# Designing a minibinder for a Coregonus B30.2/SPRY domain

A protein surface made of strands and loops poses a chemical problem. Its exposed backbone groups need new hydrogen-bond partners when water is displaced, and its charged and nonpolar side chains lie close together but call for different neighbours. Our target, a B30.2/SPRY domain-containing protein from Coregonus, presents such a surface to a 75-residue minibinder.

Target sequence: MESVPKDRKKIRCKKSKVADVSTAPYVISEDKFNCGQIYWEVKVRDDNILKKEKQSWYVGVATYEATQSRAVVPLTPENGFWVFTYEKGKGYYVPDDPQMPVSGNGSPFIFFHLPESGEKILTTLGVFLDCDRQMLSFYNAESKAHLYSFFNVVSSKGFFAVFSPGLRDTSPLTIK

Starting binder: GLVVVAEYELEIEDDDGNVYTYNIVVRRDEDDDDVYDVTVRRRINGNVVVVVTIRVRRRRRRRLLYVVERFRRRR

All structures and binding effects here are computed, so however plausible they look, they remain predictions.

The starting binder pairs its first strand with the target between Lys10 and Lys17, while its long C-terminal loop runs along target Pro25 to Glu30. Each candidate is compared with the baseline, the best design so far. Replacements are always in the binder and carry forward only when a candidate becomes the baseline.

## Leu65 to His, Tyr66 to Phe

Predicted affinity is essentially unchanged. Leu65 only grazes the target, whereas histidine hydrogen-bonds to target Tyr58 and the Ala24 backbone and lies against Tyr26 and Leu75. Phe66 meets target Thr23 and Pro25. These gains bring no net benefit, perhaps because contacts with target Lys9 and Arg70 are lost elsewhere.

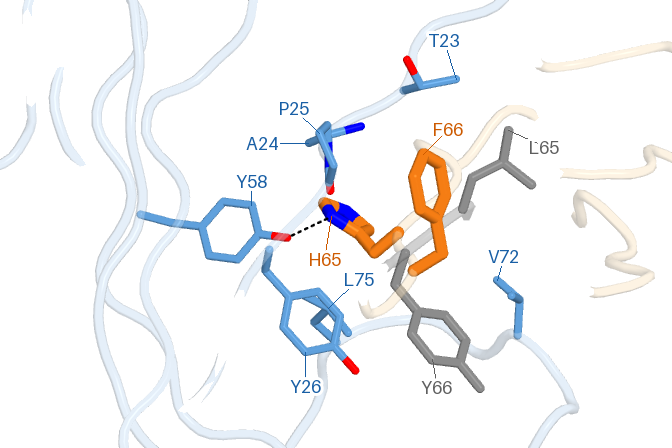
Leu65 to His and Tyr66 to Phe near target Tyr26 and Tyr58, with old side chains gray, new ones orange and target residues blue. Each close-up shows one of several predicted models, with close polar atoms joined by dashes; the discussion ignores those that don't recur across predictions.

## Arg58 to Ile, Arg70 to Trp, Phe71 to Val

Predicted affinity decreases, and no reliable binding arrangement emerges. In the baseline, binder Arg58 hardly reaches the target, but binder Arg70 rests on target Ile28 and Phe160, and Phe71 sits among target Lys9, Val27 and Ile175. Valine may be too short there, or tryptophan too bulky next door.

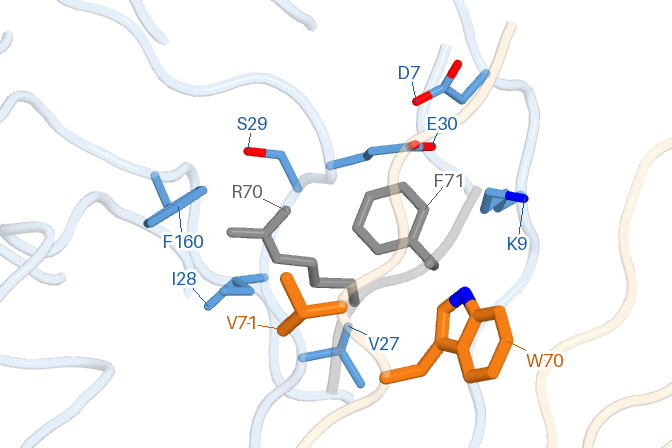
Phe71 to Val and Arg70 to Trp, laid onto the earlier pose, near target Val27, Ile28 and Phe160.

## Tyr8 to Phe, Arg62 to Ala, Leu65 to His

The modelled interaction gets stronger, and this candidate becomes the baseline. Phe8 gives up a hydrogen bond to target Thr23 but stays against Ser16 and Leu167. Arg62 has no stable partner, while alanine nestles against target Val72, Val73 and Pro74, a nonpolar patch that plausibly suits a methyl group. His65 again bonds to target Ala24 and Tyr58. The individual contributions cannot be separated here.

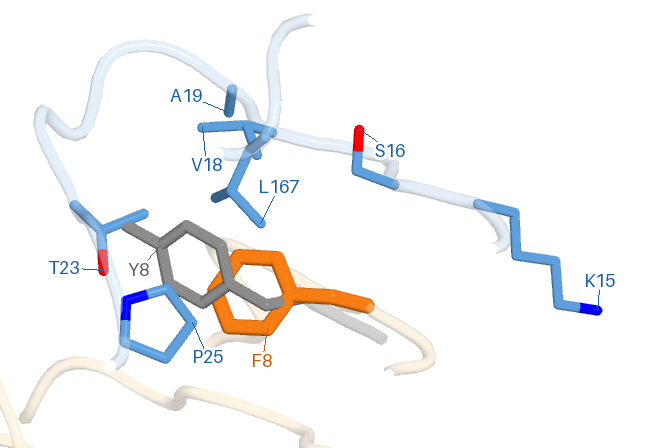
Tyr8 to Phe near target Ser16, Thr23 and Leu167.

## Ala6 to Glu, Tyr66 to Asp, Arg73 to Gln

This candidate is far less likely to bind, by the model, and cannot be placed with confidence. Ala6 and Tyr66 normally touch target Val18 and Pro25, so two carboxylates may now face nonpolar groups, where shedding water is costly. Binder Arg73 also loses its charge beside target Asp7.

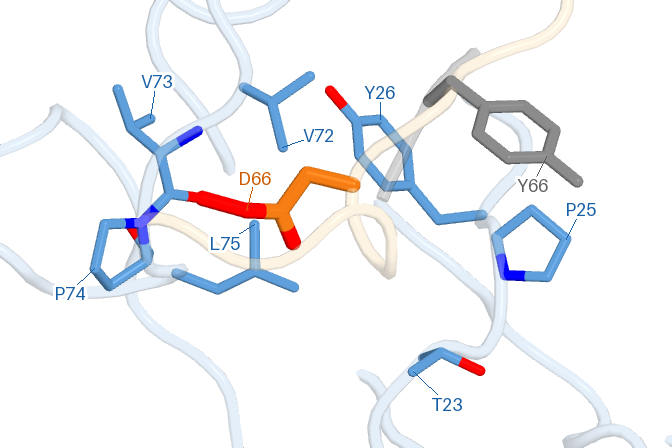
Tyr66 to Asp near target Thr23, Pro25 and Tyr26.

## Val56 to Ala, Ala62 to Gln, Tyr66 to Phe

Predicted affinity is lower. Shortening Val56 nearly removes its contact with target Arg70 and Val72. Gln62 keeps target Val73 and Pro74 but loses Val72, so a longer, polar side chain may fit this patch poorly. Phe66 preserves the contacts of tyrosine.

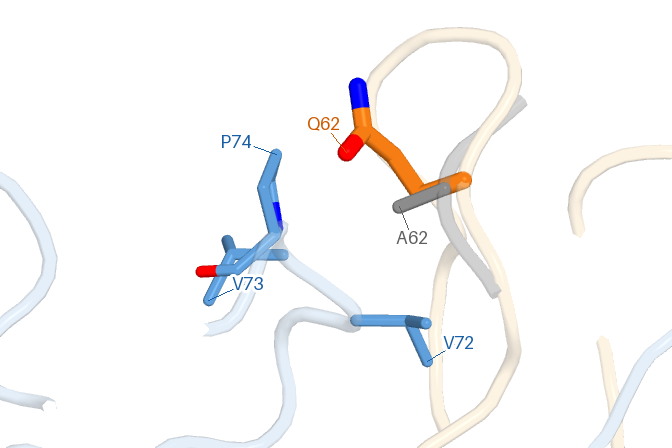
Ala62 to Gln beside target Val72, Val73 and Pro74.

## Ala62 to Arg, His65 to Leu

The predicted effect of restoring these starting residues is negative. Arg62 leaves the target's nonpolar patch, and Leu65 cannot make histidine's side-chain hydrogen bonds. Binder Arg57 and Leu64 also lose backbone bonds to target Arg70 and Ser22, suggesting that this region loosens as a whole.

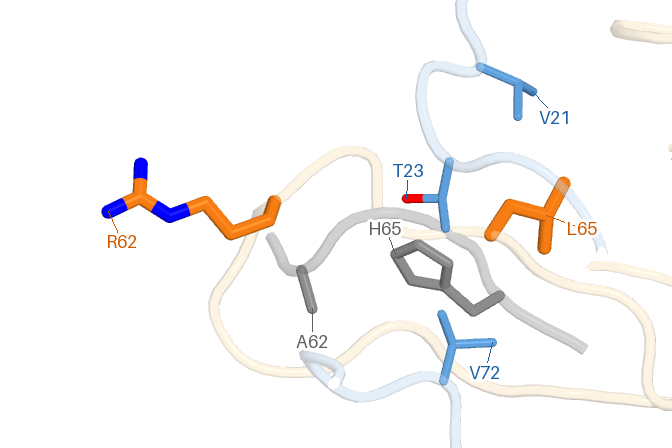
His65 to Leu and Ala62 to Arg, with the old binder laid onto the new pose, near target Thr23 and Val72.

## Glu7 to Leu, Glu13 to Asn, Arg70 to Met

Predicted affinity decreases sharply, leaving no dependable pose. The baseline glutamates bond through their backbones to target Lys17 and Lys10, but their charge may also suit this lysine-rich strand. Methionine removes the charge from binder Arg70, which lies on target Ile28 and Phe160. Any of these could be responsible.

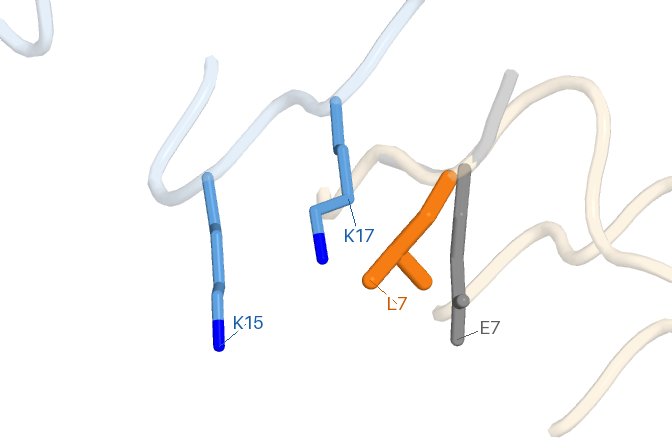
Glu7 to Leu near target Lys15 and Lys17.

## Val5 to Leu, Arg70 to Ala, Arg73 to Lys

The candidate is less likely to bind, by the model, and its placement is uncertain. Val5 normally pairs with target Ala19 and touches Val21, and leucine favors strands less than valine does. Ala70 probably cannot reach target Ile28 and Phe160, while Lys73 keeps a positive charge. Every candidate replacing binder Arg70 has lost its pose, though always with other replacements present.

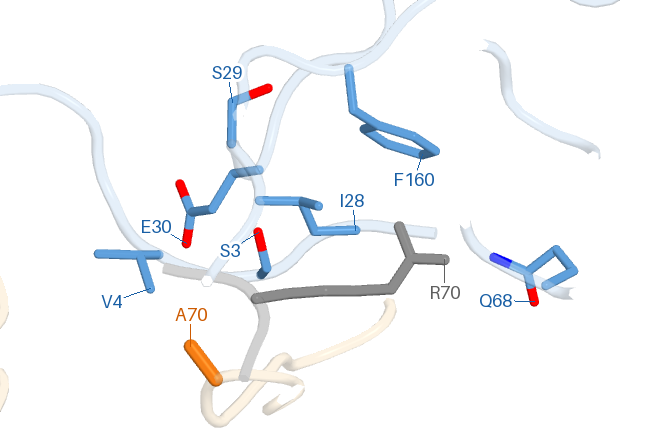
Arg70 to Ala near target Ile28 and Phe160.

## Arg63 to Ile, Val67 to Ile

Predicted affinity holds about level. Ile63 trades a salt bridge with target Glu87 and a hydrogen bond to Ser22 for packing against Ser22 and Thr23. Ile67 still covers target Tyr26 and Ile28. An exposed salt bridge competes with water, which may explain why this one seems dispensable.

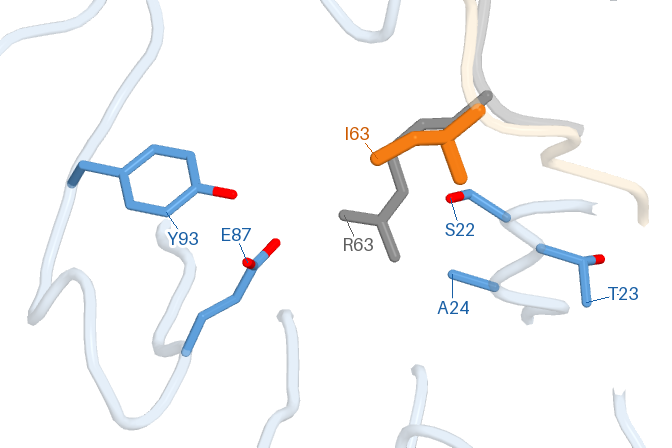
Arg63 to Ile near target Ser22, Thr23 and Glu87.

## Val56 to Ala, Tyr66 to Phe

The predicted effect is neutral. Ala56 again withdraws from target Arg70 and Val72, and Phe66 keeps its contact with Pro25 and backbone bond to Tyr26. The same pair lowers predicted affinity when Ala62 to Gln accompanies it, so that earlier loss points to the glutamine.

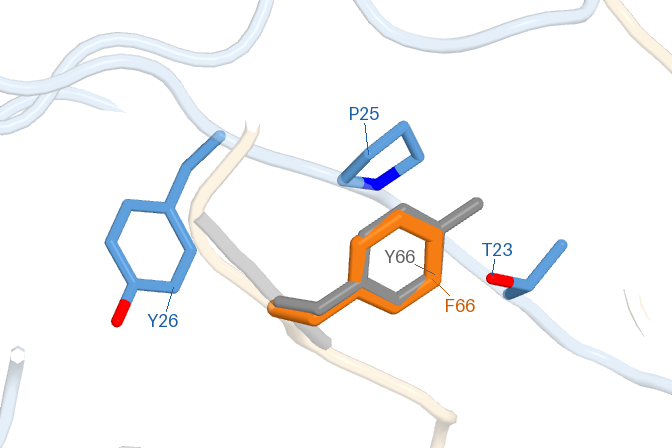
Tyr66 to Phe near target Pro25 and Tyr26.

## Ala6 to Ile, Leu10 to Pro

The modelled interaction gets much weaker, with no trustworthy pose. Leu10 lies within the pairing strand, against target Cys13 and Pro25. Proline lacks an amide hydrogen and restricts the backbone, so it probably disrupts that strand. Ile6 may also crowd target Val18.

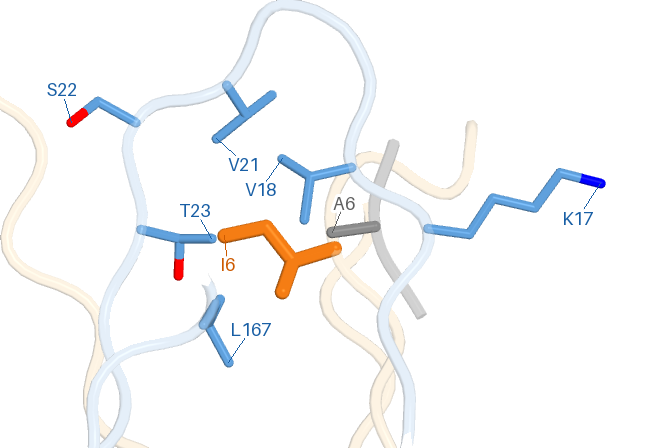
Ala6 to Ile, laid onto the earlier pose, near target Val18 and Val21.

## Ile12 to Leu, Asp15 to Asn, Arg73 to Ala

Predicted affinity stays about the same. Leu12 keeps the contact with target Ile11. Asn15 removes a like charge near target Asp7 but mostly loses touch with Arg8, and Ala73 meets target Pro5 instead of Asp7. These positions appear tolerant, unless small effects cancel.

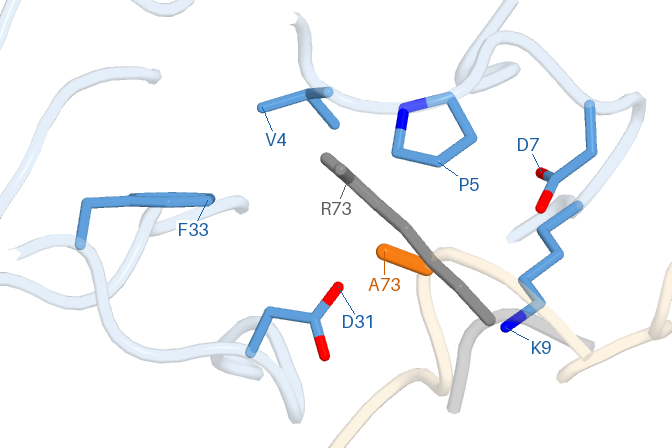
Arg73 to Ala near target Pro5 and Asp7.

## Leu10 to Ala, Arg73 to Lys

Predicted affinity decreases. Alanine gives up leucine's packing against target Cys13 and Pro25, and Lys73 only brushes target Asp7. Binder His65 also loses its hydrogen bonds. Since position 73 accepts alanine in the previous candidate, the missing bulk at position 10 is the likelier cause.

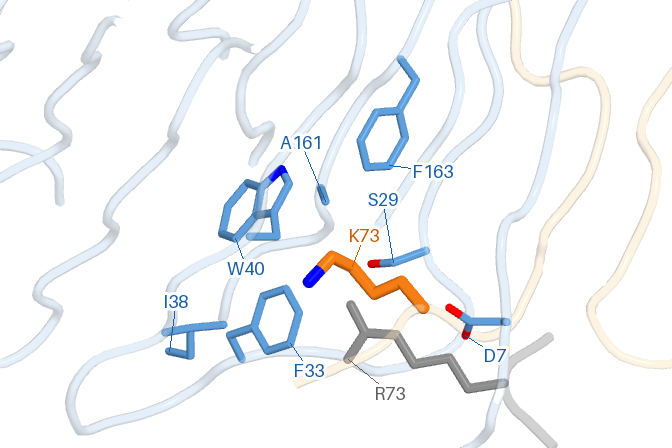
Arg73 to Lys, with the old binder laid onto the new pose, near target Asp7 and Phe33.

## His65 to Leu, Tyr66 to Phe, Arg72 to Pro

The modelled interaction is about as strong as before. Leu65 loses the bonds to target Ala24 and Tyr58, and Phe66 shifts onto Tyr26. Pro72 gives up a salt bridge with target Glu30, but binder Arg73 takes it over. His65 thus seems less essential than its contacts suggest.

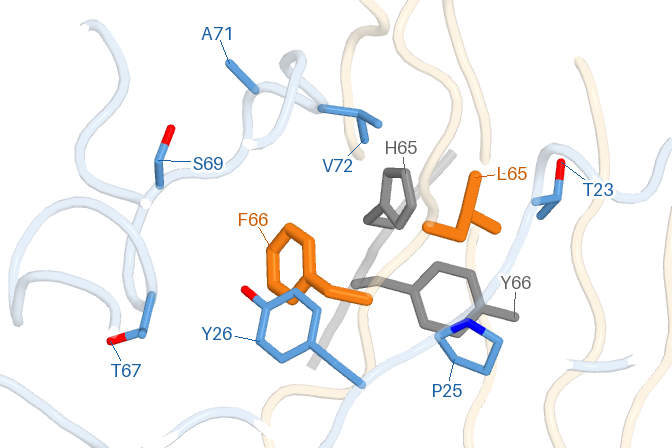
His65 to Leu and Tyr66 to Phe near target Pro25, Tyr26 and Val72.

## Val67 to Thr, Val68 to Ser, Glu69 to Lys

The predicted effect is negative. In the baseline, the valines cover target Pro25, Tyr26 and Ile28, while the backbones of Val68 and Glu69 bond to Tyr26 and Ile28. None of the new residues holds a lasting contact. Nonpolar packing may be what keeps this segment positioned for backbone pairing, although the charge reversal could also contribute.

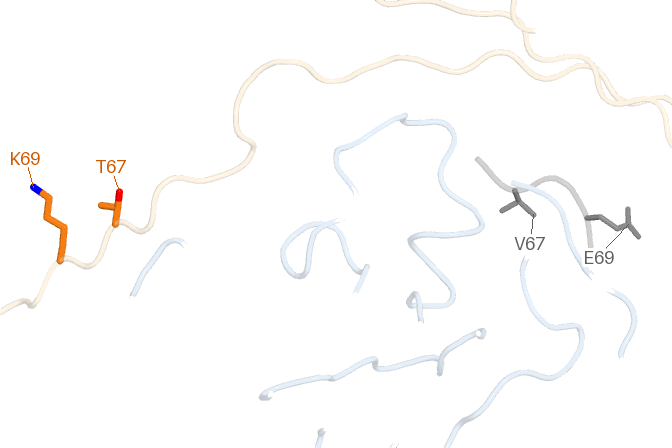
Val67 to Thr and Glu69 to Lys, with the old binder laid onto the new pose and no target residue close enough to draw.

## Arg63 to Ala, Phe71 to Trp, Arg72 to His

Predicted affinity barely moves. Ala63 and His72 forgo salt bridges with target Glu87 and Glu30. Trp71 retains target Lys9, Val27 and Ile175 but loses Phe163. The site apparently accommodates a larger ring without rewarding it.

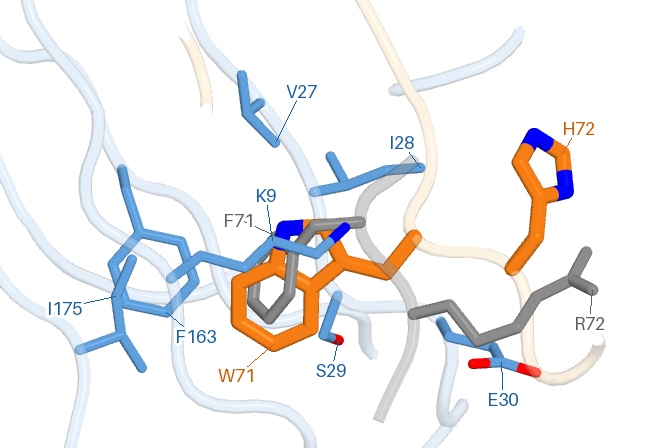
Phe71 to Trp and Arg72 to His near target Lys9, Val27 and Glu30.

## Tyr66 to Phe, Phe71 to Leu

Predicted affinity is higher, making this the new baseline. Phe66 reproduces tyrosine's contacts. Leu71 keeps target Lys9, Val27 and Phe163 and the backbone bonds to Ile28 and Glu30, while adding Ile11 and losing some other packing. A flexible aliphatic chain may fit here better than a ring. Phe66 appears in several neutral candidates, so leucine is the likelier contributor, though it is never tested alone.

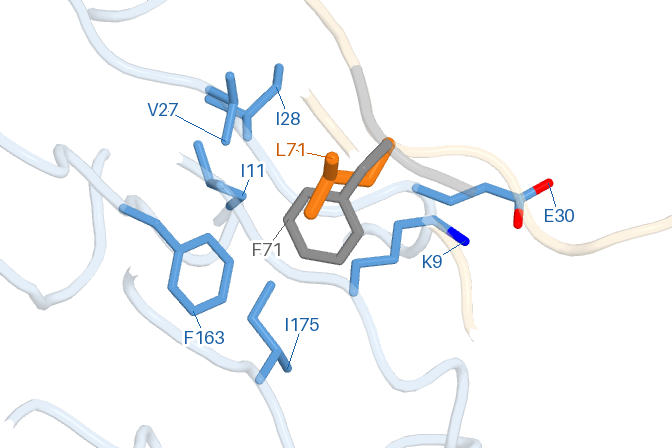
Phe71 to Leu near target Ile11, Val27 and Phe163.

## Tyr36 to Phe, Glu69 to Asp, Arg72 to Pro

Predicted affinity increases, and these replacements carry forward. Phe36 still touches target Val21, and Asp69 keeps the backbone bond to Ile28. Pro72 leans on target Lys9 where arginine made a backbone hydrogen bond, and binder Leu71 now reaches target Ile175. Proline may stiffen the loop, but it also appears in a neutral candidate, and these modest contact changes do not clearly explain the gain.

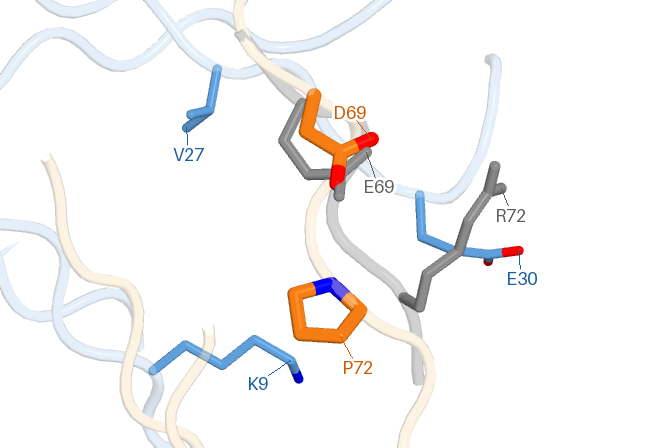
Glu69 to Asp and Arg72 to Pro near target Lys9, Val27 and Glu30.

## What this target wants

That last candidate is the best overall, with a confidently modelled interface and far higher predicted affinity than the starting binder. It carries the replacements Phe8, Phe36, Ala62, His65, Phe66, Asp69, Leu71 and Pro72.

Final binder: GLVVVAEFELEIEDDDGNVYTYNIVVRRDEDDDDVFDVTVRRRINGNVVVVVTIRVRRRRRARLHFVVDRLPRRR

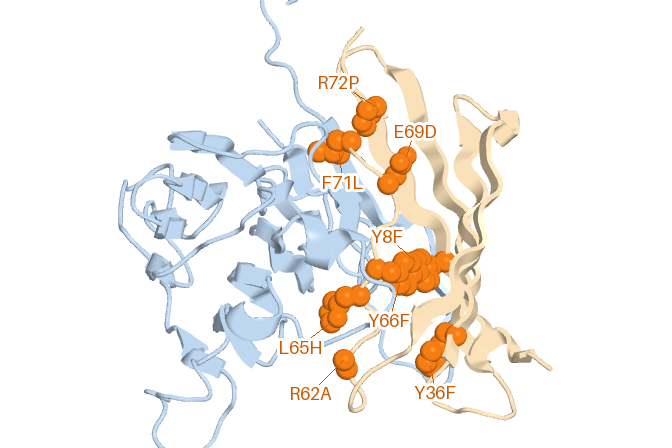
The final complex, with the target pale blue, the binder pale orange and side chains that differ from the start as orange spheres.

The predictions favor backbone pairing supported by nonpolar packing. Binder positions 5 to 13 should remain a regular strand along target Lys10 to Ala19, with a substantial hydrophobic side chain at 10 and glutamates facing the basic residues.

In the binder's loop, they favor alanine at 62 against target Val72 to Pro74, an aromatic ring at 66, and nonpolar residues at 67 and 68 over target Pro25 to Ile28. Arginine is the safest choice at binder position 70, and leucine is favored at 71, among target Ile11, Val27 and Phe163. His65 fits well but seems replaceable, as do the starting arginines at 63 and 72.

The modelled results argue against proline in the pairing strand, long polar side chains at 62, carboxylates at 6 and 66, and polar residues at 67 and 68. Most of these lessons come from combined replacements, so they are firmer for regions than for single residues.